Scientist: How does this 64-residue minibinder sit on its target, a DUF5333 domain-containing protein from Pararhodobacter zhoushanensis?

Target: MSIKHAAFGAVVAATLGIAAPVQATSQEEINATLQADPQIWRDLFSLAVADEIRKNCETIEARTLRATGFVLGLYNEARSRGYSRQEIRAFQTADSTETRMRAEVMAYFAEHGVREGAPDTYCALGLSEIAAGSQAGELLRAR

Starting binder: SREKEIIDRIFYFLNEDGEFSLKELLELAEDAIEVGKENGEDDDEEALERVEEFIEELEEEISQ

The predicted pose of the binder on its target:
Amino acid sequence: MSIKHAAFGAVVAATLGIAAPVQATSQEEINATLQADPQIWRDLFSLAVADEIRKNCETIEARTLRATGFVLGLYNEARSRGYSRQEIRAFQTADSTETRMRAEVMAYFAEHGVREGAPDTYCALGLSEIAAGSQAGELLRAR
Amino acid sequence: SREKEIIDRIFYFLNEDGEFSLKELLELAEDAIEVGKENGEDDDEEALERVEEFIEELEEEISQ
Repeated sequence: MSIKHAAFGAVVAATLGIAAPVQATSQEEINATLQADPQIWRDLFSLAVADEIRKNCETIEARTLRATGFVLGLYNEARSRGYSRQEIRAFQTADSTETRMRAEVMAYFAEHGVREGAPDTYCALGLSEIAAGSQAGELLRAR
Repeated sequence: SREKEIIDRIFYFLNEDGEFSLKELLELAEDAIEVGKENGEDDDEEALERVEEFIEELEEEISQ
């Protein structure tokens, strides 16, 4: 028995009269679950791809109503899984979520010939996504 | 531009600093409809209907 563990945990547990609140799921577990959800993650990925294209290609813009409906639908989908607005916000802003999404988007762009600082390569991918009718392409239009 | 500002907020509304609010989301969705109509997107009836349905849901949630 470690004295530091026994003094820490045993003393707290030995006071048995304390009614600790029951926490069903930590935010870390919620984040991991949503990151592993194939529908949530694919939709978020498509949104991130579209966002990066529109920011780096002046001739491609978001379809305002489609993008809005897509984002609101994604939010509603997470709500339907039982998560609060605060839990969804914490998931979206979590460092692990942002780091993984950035890595996956960068890998996708590199695989498709996108080079940082070369807007024409973003425009080419954007036109390809639009022509293919991908989820990301459905959020975009060429001017 | 106003369009770019609204689109940026739509893409990142959950990441904005400060307290998230259903009223702010409702206002953003209403602004998106206005911009979409100015851009001729209101002929996309499916997209318009989807956003309008969410606005109704948000209004109900706000009124409690």

Colleague: The binder's first helix lies against the target's Arg54, Thr68 and Val71, its third runs from the target's Leu65 to Arg79, and its loops meet several arginines. All structures and outcomes here are model predictions, not experimental findings.

Scientist: Binder Ile10 rests against the target's Thr68 and Val71. Does p.Ile10Asn strengthen the hold?

Colleague: No, predicted binding gets weaker. Asn10 hydrogen-bonds to Thr68 but leaves Val71, so losing nonpolar contact probably outweighs the new bond. The starting design remains the running best.

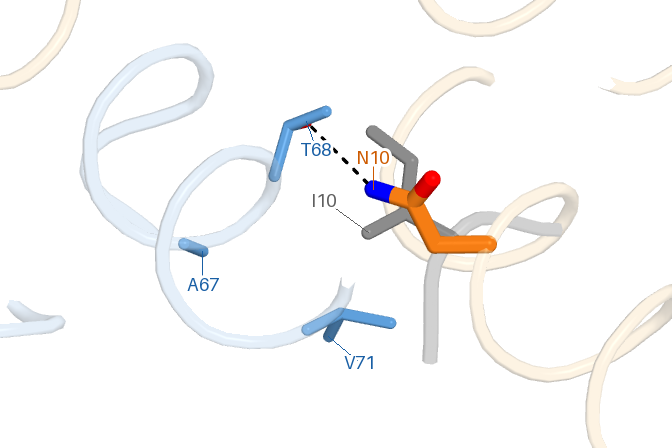
The p.Ile10Asn site beside target Ala67, Thr68 and Val71, with the old side chain gray, the new one orange and target residues blue. Here and below, any dashes link polar atoms that lie close in one sampled model; only those that persist from model to model count as bonds in the text.

Scientist: Next come p.Tyr12Phe, p.Leu22Phe and p.Ala29Pro. Tyr12 hydrogen-bonds to the target's Asp51 and Lys55, Leu22 meets its Arg85, and Ala29 grazes its Leu72. The consequence?

Colleague: Decline, predicted to be steep. Phe12 loses both bonds and Phe22 still meets Arg85. Proline may distort the second helix, though no mutation is isolated.

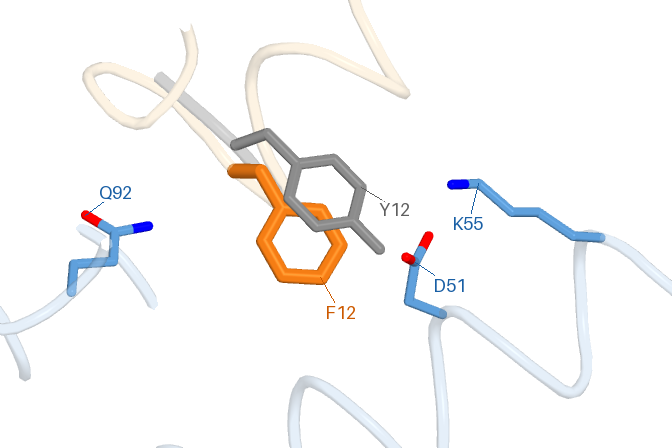
The p.Tyr12Phe site with target Asp51, Lys55 and Gln92.

Scientist: Take p.Glu3Gln, p.Leu22Arg, p.Val35Lys and p.Asp44Glu. The old residues contact the target's Arg141, Arg85, Thr64 and Arg63/Arg66, respectively. Worth synthesizing for tighter binding?

Colleague: No, it is predicted to bind far worse. Glu44 keeps its salt bridges, but Gln3 trades its own for a hydrogen bond to Thr64, where Lys35 also sits. Arg22 faces Arg85, so repulsion may contribute.

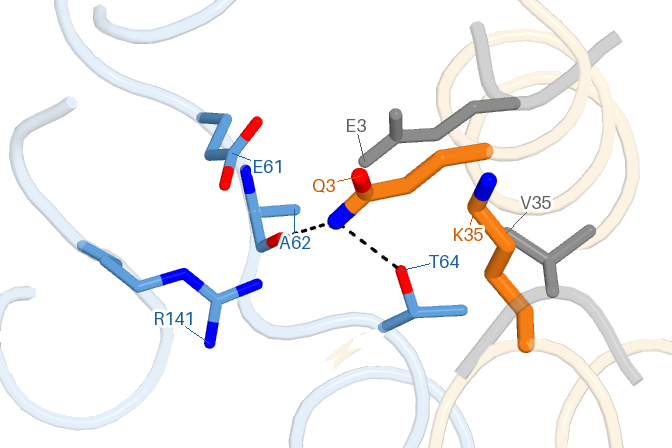
The p.Glu3Gln and p.Val35Lys sites with target Glu61, Ala62, Thr64 and Arg141.

Scientist: Binder Phe54 lies against the target's Leu72 and Asn76. Keep, cut or indifferent on p.Phe54Ser?

Colleague: Keep; predicted binding improves, making this the running best. Ser54 still touches Leu72, while binder Val51, Glu57 and Leu58 gain contacts. A smaller side chain may let the third helix settle closer.

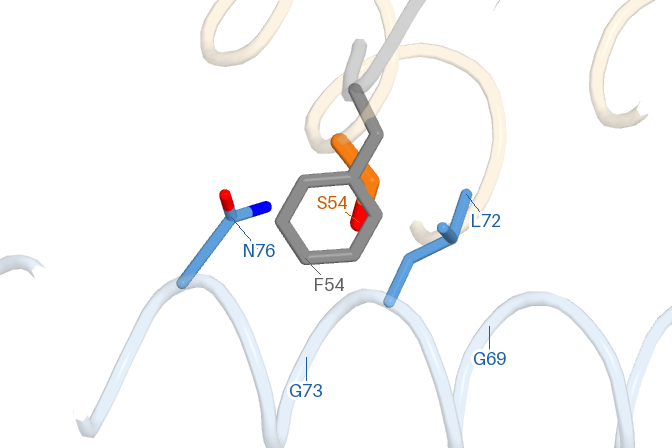
The p.Phe54Ser site with target Gly69, Leu72, Gly73 and Asn76.

Scientist: Now p.Glu3Asp, p.Lys4Met, p.Glu16Asp and p.Glu61Arg. Binder Glu3 and Glu61 pair with the target's Arg141 and Arg79, Glu16's backbone bonds to its Arg89, and Lys4 has no steady partner. How's binding affected?

Colleague: Very negatively, in the model. Asp16 keeps its bond and Met4 brushes the target's Arg54, but Asp3 loses contact and Arg61 confronts Arg79. Losing those charge pairings plausibly hurts.

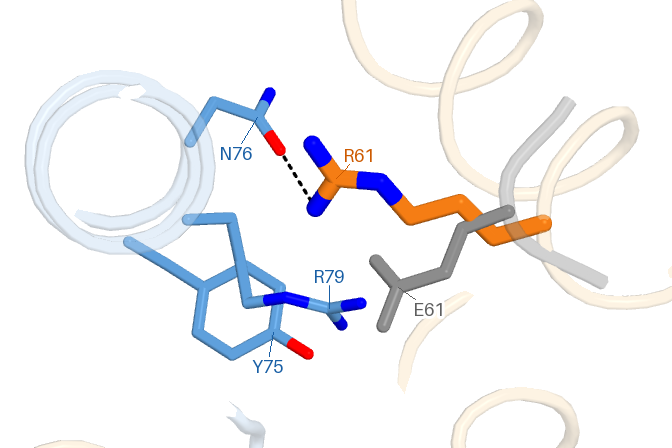
The p.Glu61Arg site with target Tyr75, Asn76 and Arg79.

Scientist: Consider p.Ile10Thr, p.Glu16Gly, p.Gly18Ala and p.Glu19Asp. Ile10 meets the target's Thr68 and Val71; the others reach its Arg89, Glu19 only faintly. Is this step affinity-maturing?

Colleague: Yes, predicted affinity rises, and it becomes the running best. Thr10 bonds to Thr68 while keeping Val71, unlike asparagine. Gly16 retains its backbone bond, Ala18 grazes Arg89, and Asp19 gains a salt bridge to the target's Arg85. The credit can't be divided.

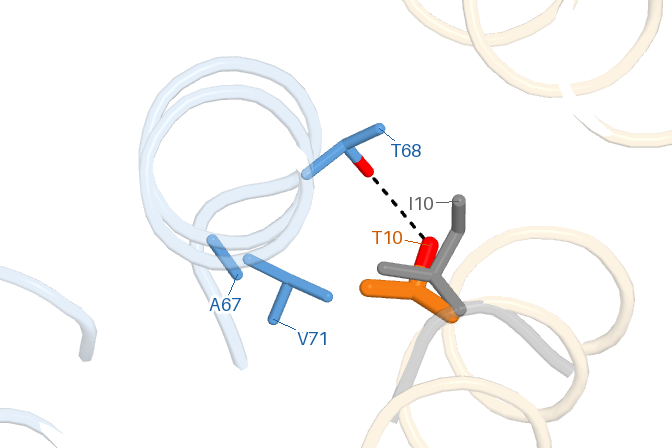
The p.Ile10Thr site with target Ala67, Thr68 and Val71.

Scientist: Binder Phe13 nestles against the target's Val71, Leu72 and Tyr75. Does p.Phe13Leu tighten the grip?

Colleague: No, modelled binding gets much weaker. Leu13 makes only backbone bonds, to the target's Arg89 and Gln92. The aromatic ring seems necessary to span that hydrophobic patch.

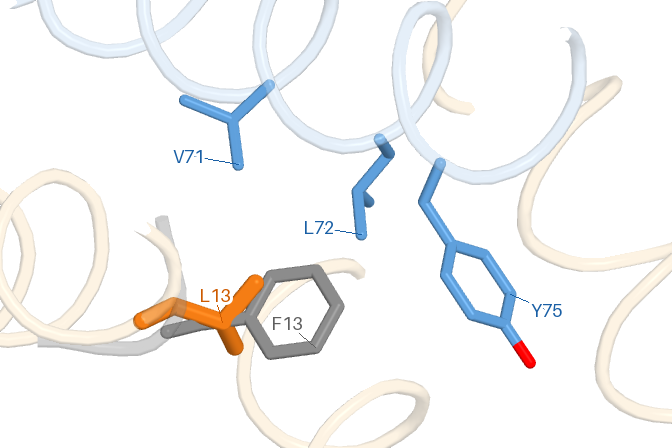
The p.Phe13Leu site with target Val71, Leu72 and Tyr75.

Scientist: What about p.Thr10Leu, p.Ala18Gly and p.Leu25Ile? Thr10 contacts the target's Thr68 and Val71, Ala18 skims its Arg89, and Leu25 meets its Tyr75. One word?

Colleague: Unchanged, by prediction, so the running best stands. Leu10 loses the hydrogen bond but keeps both neighbours and adds the target's Ala67, perhaps compensating. Gly18 and Ile25 make only glancing contact.

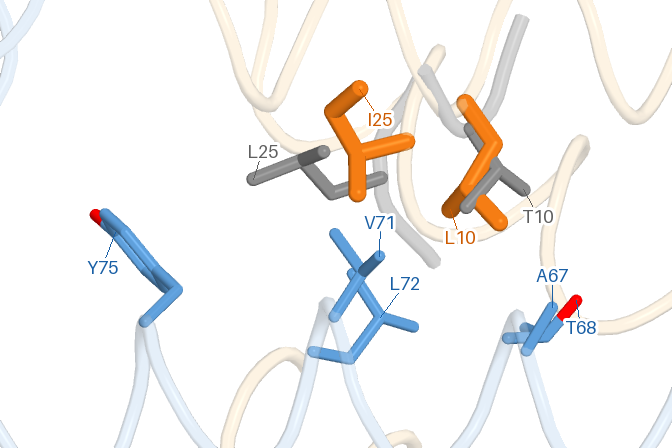
The p.Thr10Leu and p.Leu25Ile sites with target Ala67, Thr68, Val71, Leu72 and Tyr75.

Scientist: Then p.Ile7Phe, p.Leu25Asn and p.Leu58Ile. Ile7 sits among the target's Arg54, Ala62 and Thr64, and both leucines touch its Tyr75. Worth making?

Colleague: No, expect far worse binding. Phe7 loses Arg54, Asn25 shifts to the target's Leu72, and Ile58 loses contact. Stripping nonpolar cover from Tyr75 may contribute.

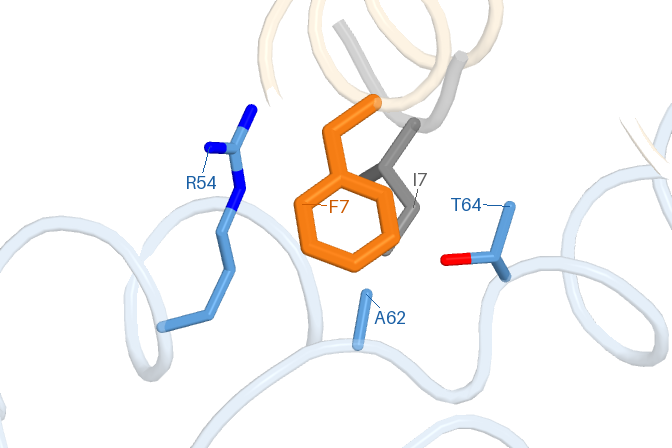
The p.Ile7Phe site with target Arg54, Ala62 and Thr64.

Scientist: Your call on p.Glu3Ile, p.Phe20Tyr and p.Ser21Thr? Glu3 bonds to the target's Thr64 and Arg141, near its like-charged Glu61. Phe20's backbone bonds to its Arg85, which Ser21 grazes.

Colleague: Indifferent; predicted binding is flat, so nothing carries forward. Tyr20 and Thr21 behave as before. Ile3 sheds both attraction and repulsion, suggesting that salt bridge is dispensable.

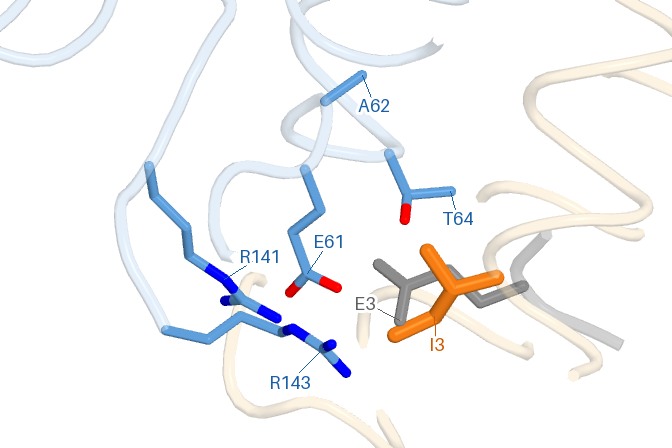
The p.Glu3Ile site with target Glu61, Ala62, Thr64, Arg141 and Arg143.

Scientist: Phe20 holds the target's Arg85 through its backbone. How does p.Phe20Trp affect binding?

Colleague: Negatively, the model says. Trp20 keeps that bond and reaches the target's Arg89, which binder Asp19 stops touching. The larger ring may crowd the loop, though the contacts don't settle it.

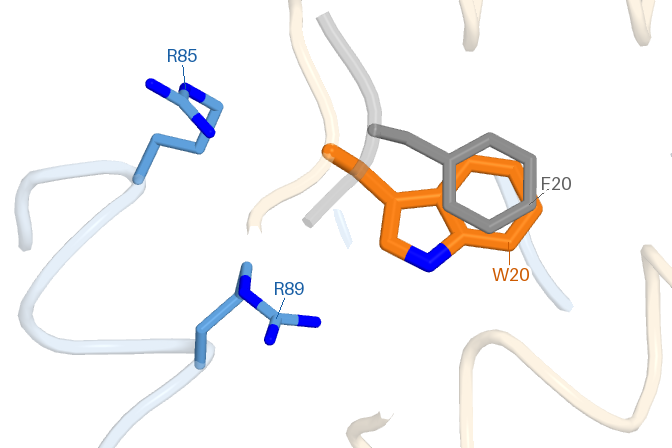
The p.Phe20Trp site with target Arg85 and Arg89.

Scientist: Next, p.Asn15Ser, p.Leu25Lys, p.Ala32Ile and p.Asn39Met. Asn15 bonds to the target's Asp51, Leu25 and Ala32 meet its Tyr75 and Thr68, and Asn39 skims its Thr64 and Arg141. Does affinity mature?

Colleague: No, predicted affinity erodes sharply. The model can't place this binder reliably, so there are no contacts to interpret. Added charge at 25 or bulk at 32 might disturb the fit.

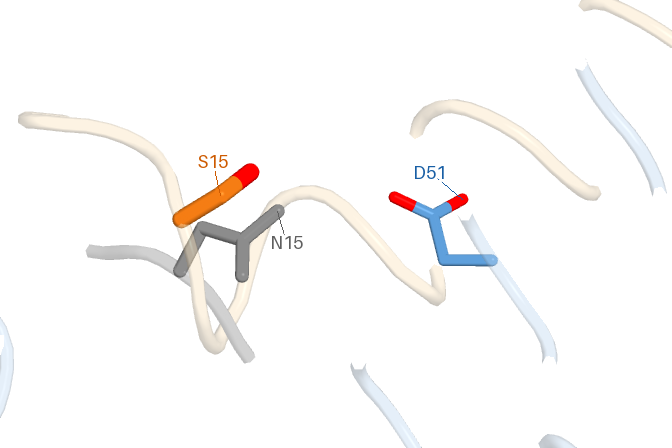
The p.Asn15Ser site with target Asp51.

Scientist: Take p.Ala18Gly, p.Glu41Asp and p.Ser54Phe. Ala18 brushes the target's Arg89, Glu41 bonds to its Thr64/Leu65 backbone and Arg141, and Ser54 meets its Leu72 and Asn76. A stronger hold?

Colleague: No, much weaker, as computed. Gly18 bonds to Arg89, but Asp41 keeps only the salt bridge, probably too short to reach the backbone. Phe54 adds the target's Tyr75, yet restores bulk that fared worse earlier. Either could hurt.

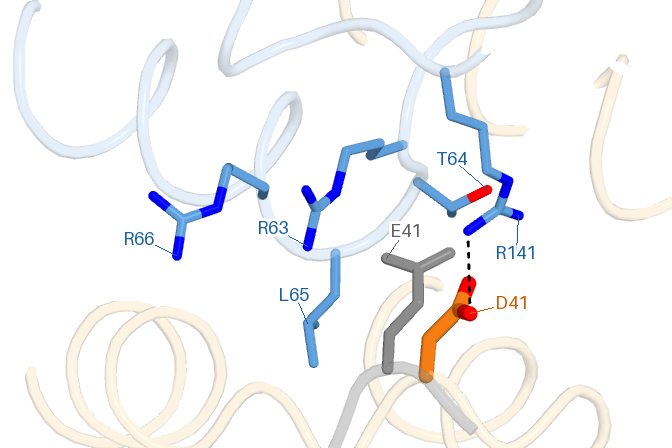
The p.Glu41Asp site with target Arg63, Thr64, Leu65, Arg66 and Arg141.

Scientist: Now p.Asp8Glu, p.Ala32Val, p.Leu48Gln and p.Leu58Asp. The old residues contact the target's Arg54, Thr68, Leu65 and Tyr75, respectively. In a word?

Colleague: Decline, and a large predicted one, with no trustworthy binding arrangement. Making two leucines polar could damage the interface or the fold, but that is conjecture.

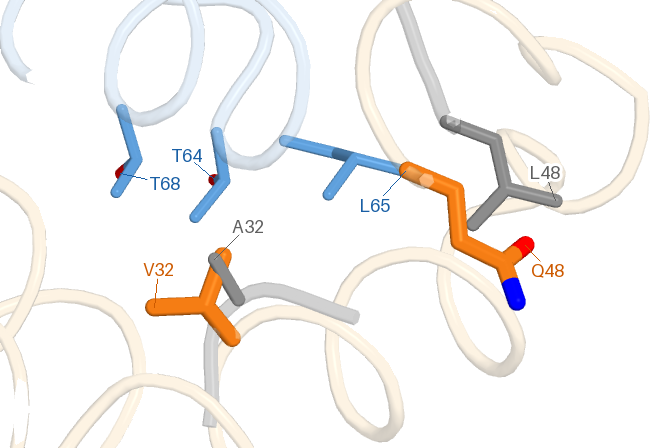
The p.Ala32Val and p.Leu48Gln sites with target Thr64, Leu65 and Thr68.

Scientist: Consider p.Asp19Glu, p.Ala47Trp, p.Leu48Lys and p.Glu61Phe. Binder Asp19 and Glu61 pair with the target's Arg85 and Arg79; Ala47 and Leu48 touch its Leu65. Worth synthesizing?

Colleague: No, predicted binding is far worse. Glu19 loses contact, Trp47 shifts toward the target's Phe70, and Lys48 scarcely reaches Leu65. Phe61 lies against Arg79 without pairing. Lost salt bridges and poorer cover of Leu65 may both matter.

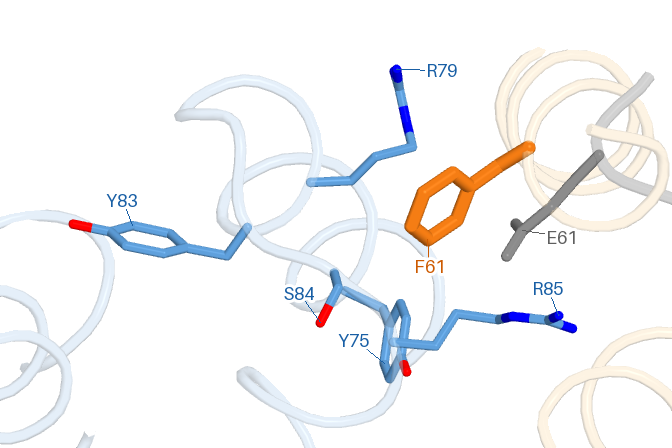
The p.Glu61Phe site with target Tyr75, Arg79, Tyr83, Ser84 and Arg85.

Scientist: And p.Ile6Val, p.Tyr12Ala and p.Leu14Ala? Ile6 grazes the target's Thr64 and Thr68, Tyr12 now has no steady partner, and Leu14 meets its Leu47, Val71 and Gln92. Keep or cut?

Colleague: Keep; predicted binding improves, giving a new running best. Val6 settles against Thr64, Ala12 stays free, and Ala14 gives up only Leu47. Binder Phe11 gains the target's Ala62 and Ala67, so the combined trimming may seat the helix better.

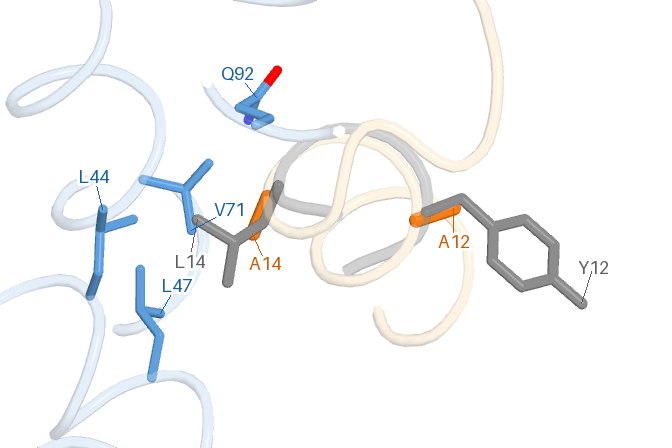
The p.Leu14Ala and p.Tyr12Ala sites with target Leu44, Leu47, Val71 and Gln92.

Scientist: Which design is best overall?

Colleague: That one, carrying p.Ile6Val, p.Ile10Thr, p.Tyr12Ala, p.Leu14Ala, p.Glu16Gly, p.Gly18Ala, p.Glu19Asp and p.Phe54Ser. It is predicted to bind far better than the start, with a confidently modelled interface.

Final binder: SREKEVIDRTFAFANGDADFSLKELLELAEDAIEVGKENGEDDDEEALERVEESIEELEEEISQ

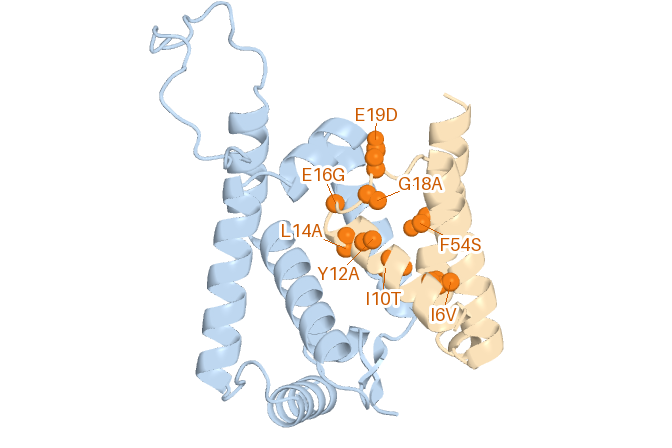
The final complex, with the target pale blue, the binder pale orange and side chains differing from the start as orange spheres.

Scientist: So what does this target want?

Colleague: The predictions favor phenylalanine at binder position 13 over the target's Val71, Leu72 and Tyr75, a residue at 10 that keeps touching Val71, such as threonine, and small serine at 54. Binder Ile7, Phe11, Leu25 and Leu48 supply further nonpolar contact.

Grouped mutations give less certain support for small residues at binder positions 6, 12, 14 and 32, for Glu41 reaching the target's backbone, and for acids at 19 and 61 facing its Arg85 and Arg79.

The predictions disfavor asparagine at 10, leucine at 13 and tryptophan at 20. More tentatively, they argue against proline within a helix, polar replacements for interface leucines, and positive charges facing this target's arginines.